Student: The target is a DUF721 domain-containing protein from Saprospira.

Target sequence: MKSLEDLHNSLPYRKSNDDNFGNVLGKMLQVYGLSDKMREFQIRNYWEQQMGPMIAEHTQSIFVKRRKLFVRMRSAPLRQELLYGKAKLLELLNRHLGEEYLKDVVILA

Starting binder: SSEEDKRVMRKIFRVVMKFLRRAAKYADPEDREKILNALREIAEIYDEFEKTGDESAFDKLLKVVKKLGKKLSPDMLKIMELLAQ

Predicted complex (target, then binder):
């Protein structure tokens, strides 16, 4: 009789294999206090590639501290747009990072 | 600042390469070959970064790391998880 464990082992259930190594890298860099900086570099690339030229060009700075993303932009209409979609933005960024790393997104003038 | 970001980038590269060299010591020959190939790729990316200052080097580093993770055996990945603690 096949056990549930035998069936589970026969499936391609290692879907987190490449994500797992990314998490290993993150944990290792945490020991050196570099985890926020690693995430910051990842998010800068995502921001330039995925947020569109209007958002990217009007973003003055991005940084990560204590697992929060800070985004500085002077455009009030664009800040309001980001604030309106804040929960979705947080979800997309964490999906890009491969883990629930960010606790919040803070939009600054 | 750009100079602070470059210093942090260098530290990230050095830490990652040191970790992979350590991991290679525990690898069977097939996994070791894959780790050493990744190390060569990372060293080339690092050399180019030192010449140009181009921060896209970090994206290239992550691509090599991700590609390596797909190639390594489950046992090697488990060992690397333990080494990262």
């Amino acid at each position: 009789m096949k056990s549930l464990e035998d069936l589970h082992n026969s499936l391609p259930y290692r879907k987190s294999n490449d994500d797992n190594f990314g998490n290993v890298l993150g944990k290792m860099l945490q020991v050196y206090g570099l985890s926020d900086k690693m995430r910051e570099f990842q998010i800068r690339n995502y921001w330039e590639q995925q947020m569109g030229p209007m958002i990217a060009e009007h973003t003055q700075s991005i940084f990560v501290k204590r697992r929060k993303l800070f985004v500085r932009m002077r455009s009030a209409p664009l800040r309001q747009e980001l604030l309106y979609g804040k929960a979705k933005l947080l979800e997309l960024l964490n999906r890009h990072l491969g883990e629930e790393y960010l606790k919040d997104v803070v939009i600054l003038a | 600042s750009s100079e602070e970001d470059k210093r942090v980038m260098r530290k990230i590269f050095r830490v990652v390469m040191k970790f992979l060299r350590r991991a290679a010591k525990y690898a069977d020959p097939e996994d070791r070959e894959k780790i050493l190939n990744a190390l060569r790729e990372i060293a080339e990316i690092y050399d180019e970064f030192e010449k140009t200052g181009d921060e896209s080097a970090f994206d290239k580093l992550l691509k090599v790391v991700k590609k390596l993770g797909k190639k390594l055996s489950p046992d090697m990945l488990k060992i690397m998880e333990l080494l990262a603690q």

The effects discussed come from predicted structures, and real binding may differ.

What happens when the binder changes lysine 11 to serine and valine 65 to glutamate?

Tutor: Lys11, in helix 1, rests on the target's Leu34, and Val65, in helix 3, on its Phe21 and Leu25. Computed binding holds steady. Serine hardly reaches Leu34, while glutamate keeps both contacts and hydrogen-bonds to the target's Gly22 backbone. The starting binder remains the current lead.

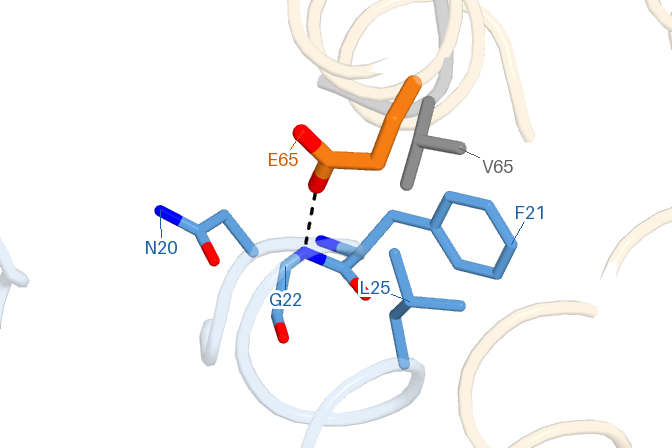
Valine 65 to glutamate near target Phe21, Gly22 and Leu25, with the old side chain gray, the new orange and the target blue. Each close-up shows one of several predicted models, with close polar atoms joined by dashes; the description keeps to bonds found in a majority of the models.

Student: How about leucine 77 to isoleucine?

Tutor: Leu77, in helix 4, touches the target's Phe21. Predicted affinity is about the same. Isoleucine, similarly sized and greasy, meets the same ring, and is not kept.

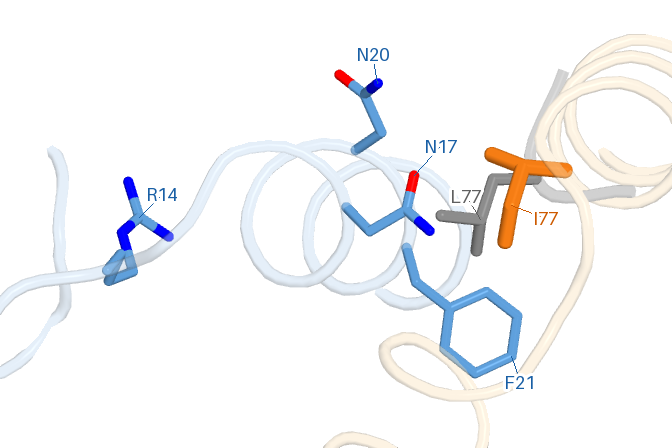
Leucine 77 to isoleucine near target Asn17, Asn20 and Phe21.

Student: And leucine 62 to glutamine?

Tutor: Leu62 lies against the target's Gln42. The modelled interaction scarcely changes. Glutamine keeps that contact, suggesting this spot tolerates polarity, but leucine stays.

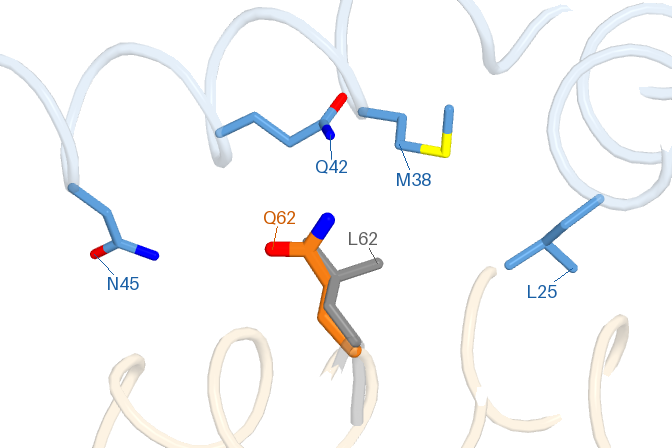
Leucine 62 to glutamine near target Met38, Gln42 and Asn45.

Student: What does valine 65 to leucine do?

Tutor: Val65 sits on the target's Phe21 and Leu25. Computed binding goes up, making this design the current lead. Leucine has the same partners, but its extra carbon probably fills the hydrophobic space better. The binder's Glu81 also trades a hydrogen bond to target Asn20 for a salt bridge with Lys27.

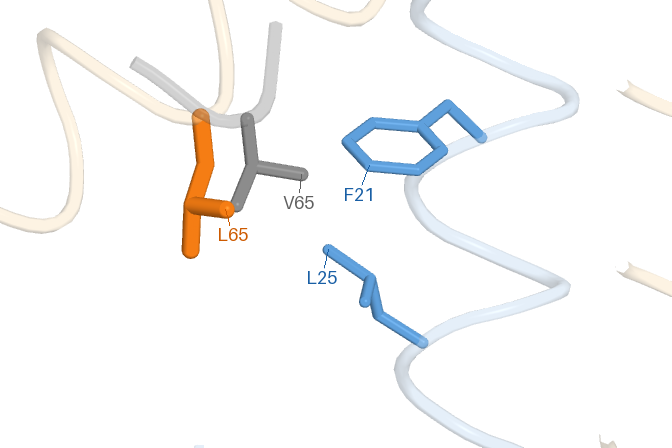
Valine 65 to leucine near target Phe21 and Leu25.

Student: Suppose we change valine 15 to alanine and glutamate 81 to alanine?

Tutor: Val15 touches the target's Met28 and Tyr32, and Glu81 its Val24 and Lys27. Predicted affinity stays level. Ala15 retains only Tyr32 and Ala81 just grazes Val24, so the lost contacts seem dispensable. Neither replacement is kept.

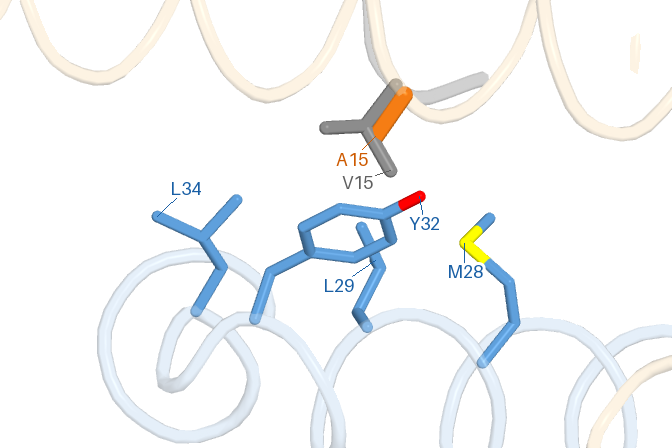
Valine 15 to alanine near target Met28 and Tyr32.

Student: What about proline 74 to glutamate with methionine 80 to valine?

Tutor: In helix 4, Pro74 brushes the target's Asn17 and Met80 leans on its Phe21. This design is a poorer predicted binder and is dropped. Glu74 finds no steady partner, and Val80 touches Phe21 and Val24, but the binder's Leu77 loses Phe21. Either replacement might unsettle this helix.

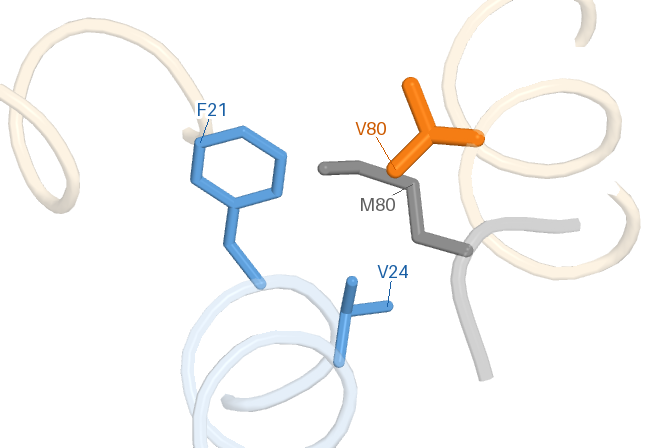
Methionine 80 to valine near target Phe21 and Val24.

Student: And glycine 69 to proline with proline 74 to leucine?

Tutor: Gly69, in helix 3, lightly touches the target's Asn17, Asp18 and Phe21, while Pro74 skims Asn17. Computed binding goes down sharply, so the current lead stands. Neither new residue holds a contact, and the binder shifts position. Proline may distort helix 3, though losing Pro74 could also matter.

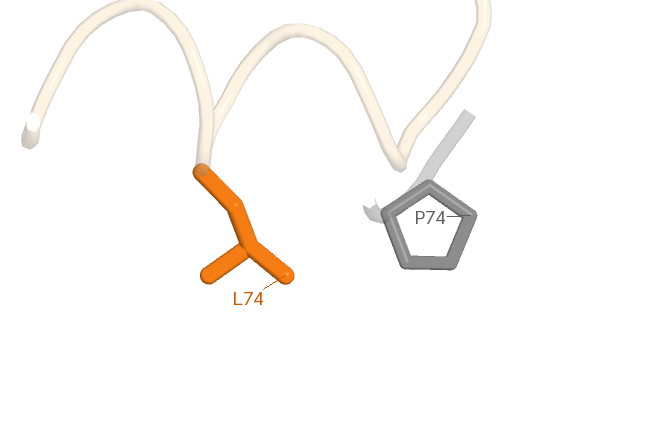
Proline 74 to leucine, with the old binder overlaid on the new pose.

Student: How do valine 8 to asparagine and phenylalanine 19 to valine fare?

Tutor: In helix 1, Val8 meets the target's Lys37 and Phe41, and Phe19 covers its Val24, Leu25 and Met28. Predicted affinity falls steeply, and both are discarded. Asn8 keeps its partners, but Val19 reaches only Met28. Uncovering that hydrophobic patch is the likelier cause, although the replacements are not separated.

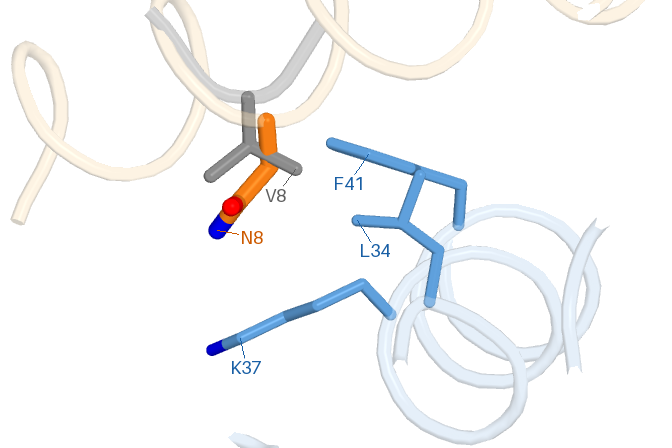
Valine 8 to asparagine near target Lys37 and Phe41.

Student: What about valine 8 to aspartate and lysine 11 to arginine?

Tutor: Val8 contacts the target's Lys37 and Phe41, and Lys11 its Leu34. The modelled interaction gets stronger, and this becomes the current lead. Those contacts persist, while Asp8 adds a salt bridge with Lys37 and Arg11 a hydrogen bond to the target's Tyr32 backbone. Either polar link could be helping.

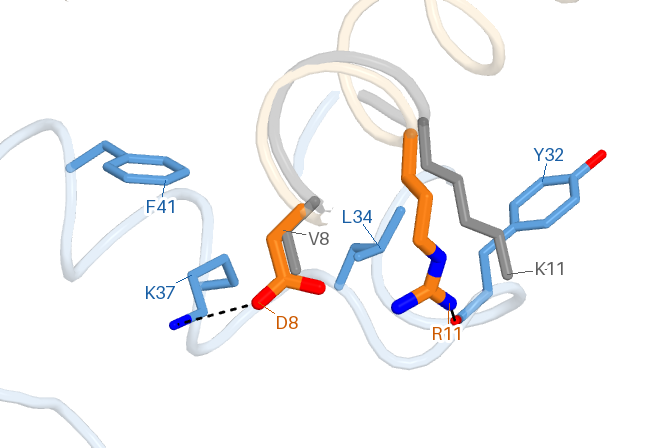
Valine 8 to aspartate and lysine 11 to arginine near target Tyr32, Leu34, Lys37 and Phe41.

Student: And phenylalanine 19 to tryptophan with glutamine 85 to tryptophan?

Tutor: Phe19 lies over the target's Val24, Leu25 and Met28, and the terminal Gln85 grazes its Val31. The pair is predicted to impair binding and is rejected. Trp19 adds target Phe21, and Trp85 rests on Lys27 and Val31, but the binder's Asp8 and Ile12 lose contacts. The added bulk may displace helix 1.

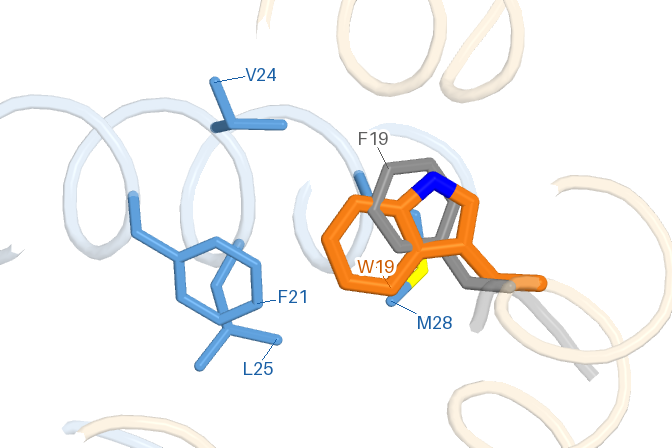
Phenylalanine 19 to tryptophan near target Phe21, Val24, Leu25 and Met28.

Student: What does glutamate 81 to alanine do alone?

Tutor: Glu81 touches the target's Val24 and pairs with its Lys27. Computed binding is essentially unchanged. Alanine gives up the salt bridge, which evidently contributes little, perhaps because water competes for those charges. Glutamate stays.

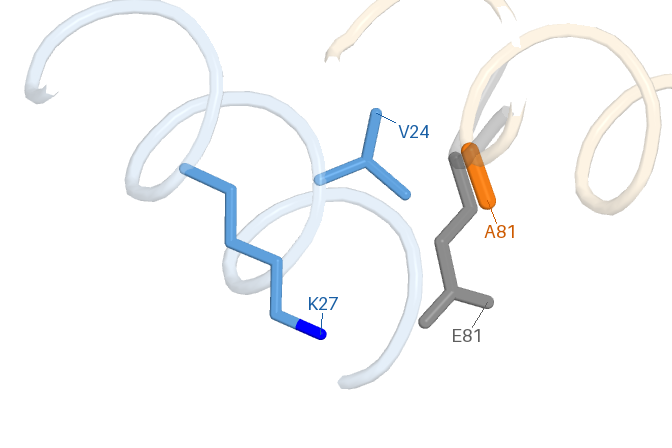
Glutamate 81 to alanine near target Val24 and Lys27.

Student: How about aspartate 59 to alanine with leucine 77 to isoleucine?

Tutor: Asp59, in helix 3, hydrogen-bonds to the target's Asn45, and Leu77 now touches its Asn17 and Phe21. Predicted affinity rises, and both enter the current lead. Ala59 hardly meets Asn45, Ile77 adds target Asn20, and the binder's Lys66 pairs with target Asp18. Isoleucine alone was neutral in an earlier background, so the helix-favoring alanine, or the combination, may be responsible.

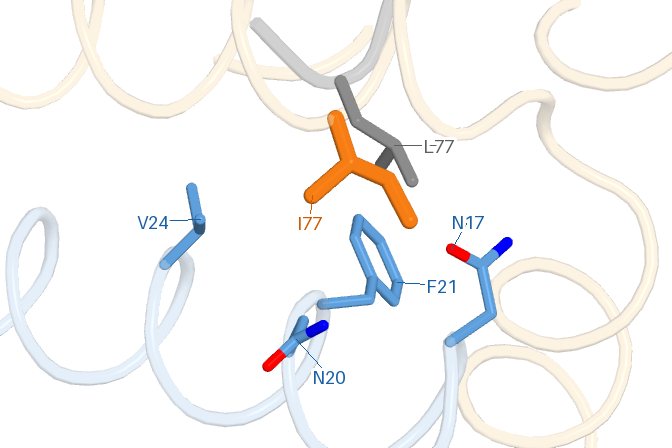
Leucine 77 to isoleucine near target Asn17, Asn20 and Phe21.

Student: And valine 15 to alanine by itself?

Tutor: Val15 now contacts the target's Met28, Leu29 and Tyr32. The design is neither a better nor a poorer predicted binder. Alanine loses only Leu29, so a small side chain seems sufficient, but valine is retained.

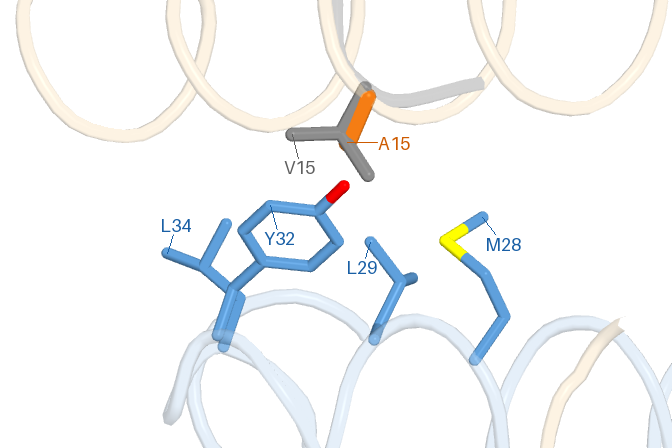
Valine 15 to alanine near target Met28, Leu29 and Tyr32.

Student: What about leucine 61 to phenylalanine and aspartate 75 to lysine?

Tutor: Neither Leu61, in helix 3, nor Asp75, in helix 4, steadily touches the target. Together the replacements are predicted to improve binding, and they join the current lead. The new residues make no steady contact either, though the binder's Leu62 gains target Met38. The contacts leave this gain largely unexplained.

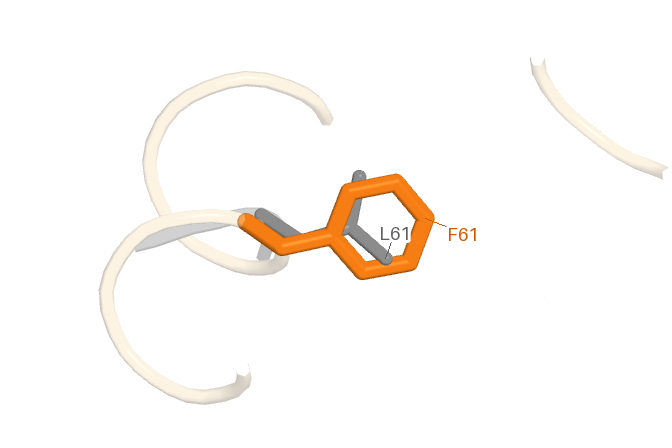
Leucine 61 to phenylalanine, with no target residue close enough to show.

Student: And isoleucine 12 to lysine with phenylalanine 58 to leucine?

Tutor: Ile12 nestles among the target's Leu29, Leu34, Lys37, Met38 and Phe41, and Phe58 shares the last two. The modelled interaction gets far weaker, and the design is dropped. No reliable bound arrangement emerges. Burying a charge among greasy residues is probably costly, and losing the aromatic ring may add to it.

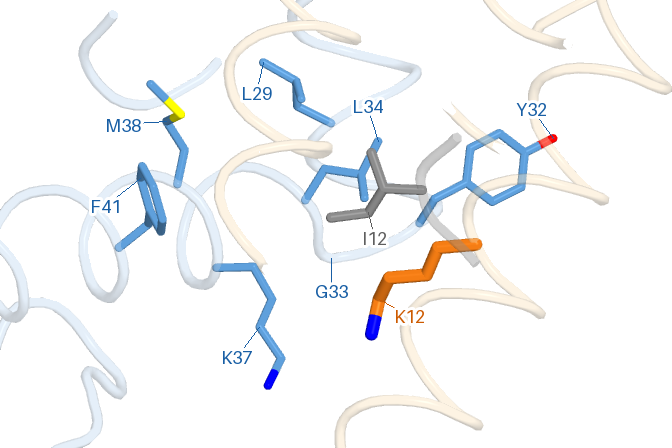
Isoleucine 12 to lysine near target Leu29, Leu34, Lys37, Met38 and Phe41.

Student: What comes of aspartate 8 to threonine with glutamate 81 to alanine?

Tutor: Asp8 forms a salt bridge with the target's Lys37, and Glu81 with its Lys27. Predicted affinity barely moves, and the current lead stays. Both bridges vanish while Thr8 still touches Lys37 and Phe41, so aspartate's charge appears optional.

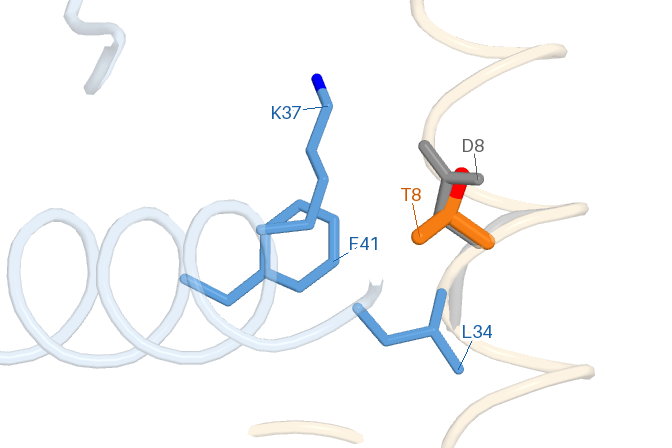
Aspartate 8 to threonine near target Lys37 and Phe41.

Student: And alanine 59 to glutamate with alanine 84 to valine?

Tutor: Ala59 brushes the target's Asn45, and Ala84 sits on its Met28. Computed binding remains similar. Glu59 reaches Asn45 more fully and Val84 adds target Lys27, so both spots seem to have spare room. Neither is adopted.

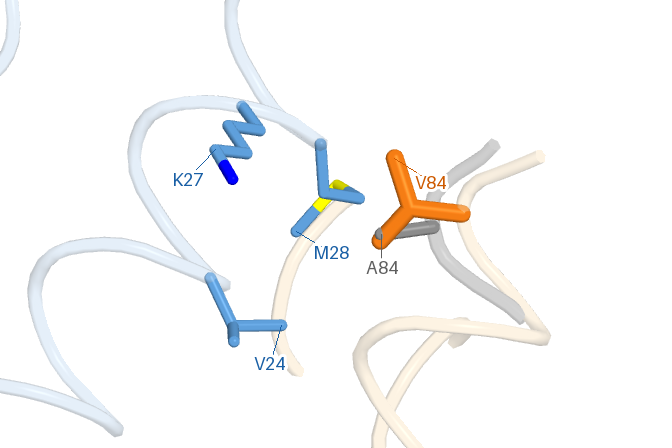
Alanine 84 to valine near target Lys27 and Met28.

Student: How about lysine 18 to leucine and leucine 72 to phenylalanine?

Tutor: Lys18 skims the target's Tyr32, while Leu72, in a loop, touches its Phe21 and hydrogen-bonds through the backbone to Asn17. The modelled interaction is about as strong as before. Leu18 has no steady partner, and Phe72 keeps both contacts, plausibly because a backbone bond needs no particular side chain. The current lead stands.

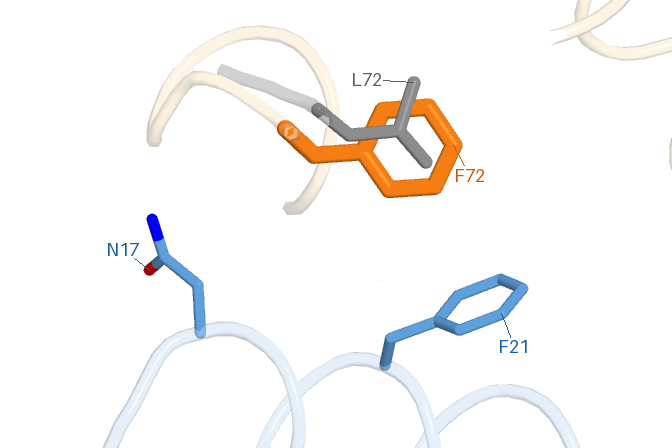
Leucine 72 to phenylalanine near target Asn17 and Phe21.

Student: Which design is best overall?

Tutor: The one carrying Asp8, Arg11, Ala59, Phe61, Leu65, Lys75 and Ile77, a far better predicted binder than the start.

Its sequence: SSEEDKRDMRRIFRVVMKFLRRAAKYADPEDREKILNALREIAEIYDEFEKTGDESAFAKFLKVLKKLGKKLSPKMIKIMELLAQ

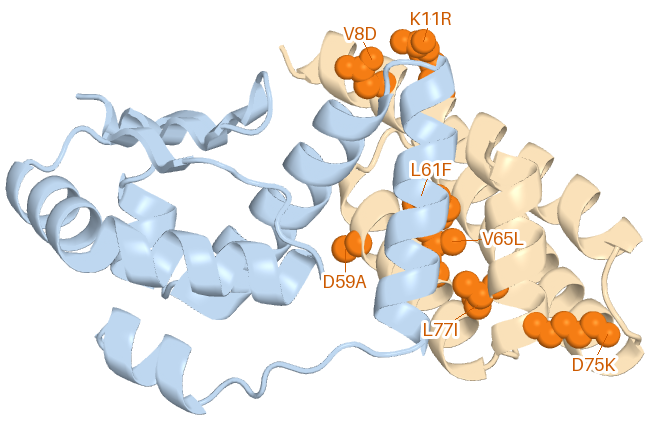
The final complex, with the target pale blue, the binder pale orange and the changed side chains as orange spheres.

Student: So what does this target want from a binder?

Tutor: The predictions favor well-fitted hydrophobic side chains. Binder Ile12 and Phe58 cover target Met38 and Phe41, binder Phe19 covers Val24, Leu25 and Met28, and binder Leu65, Ile77 and Met80 gather around Phe21. At 65, leucine is preferred to valine. Aspartate at 8 with arginine at 11 suits the region around target Leu34 and Lys37, although the salt bridges from 8 and 81 look optional, and 15 can be small.

Judging from paired replacements, the predictions disfavor a charge at 12, smaller side chains at 19, 58 or 80, tryptophans at 19 and 85, and disturbing Gly69 or Pro74.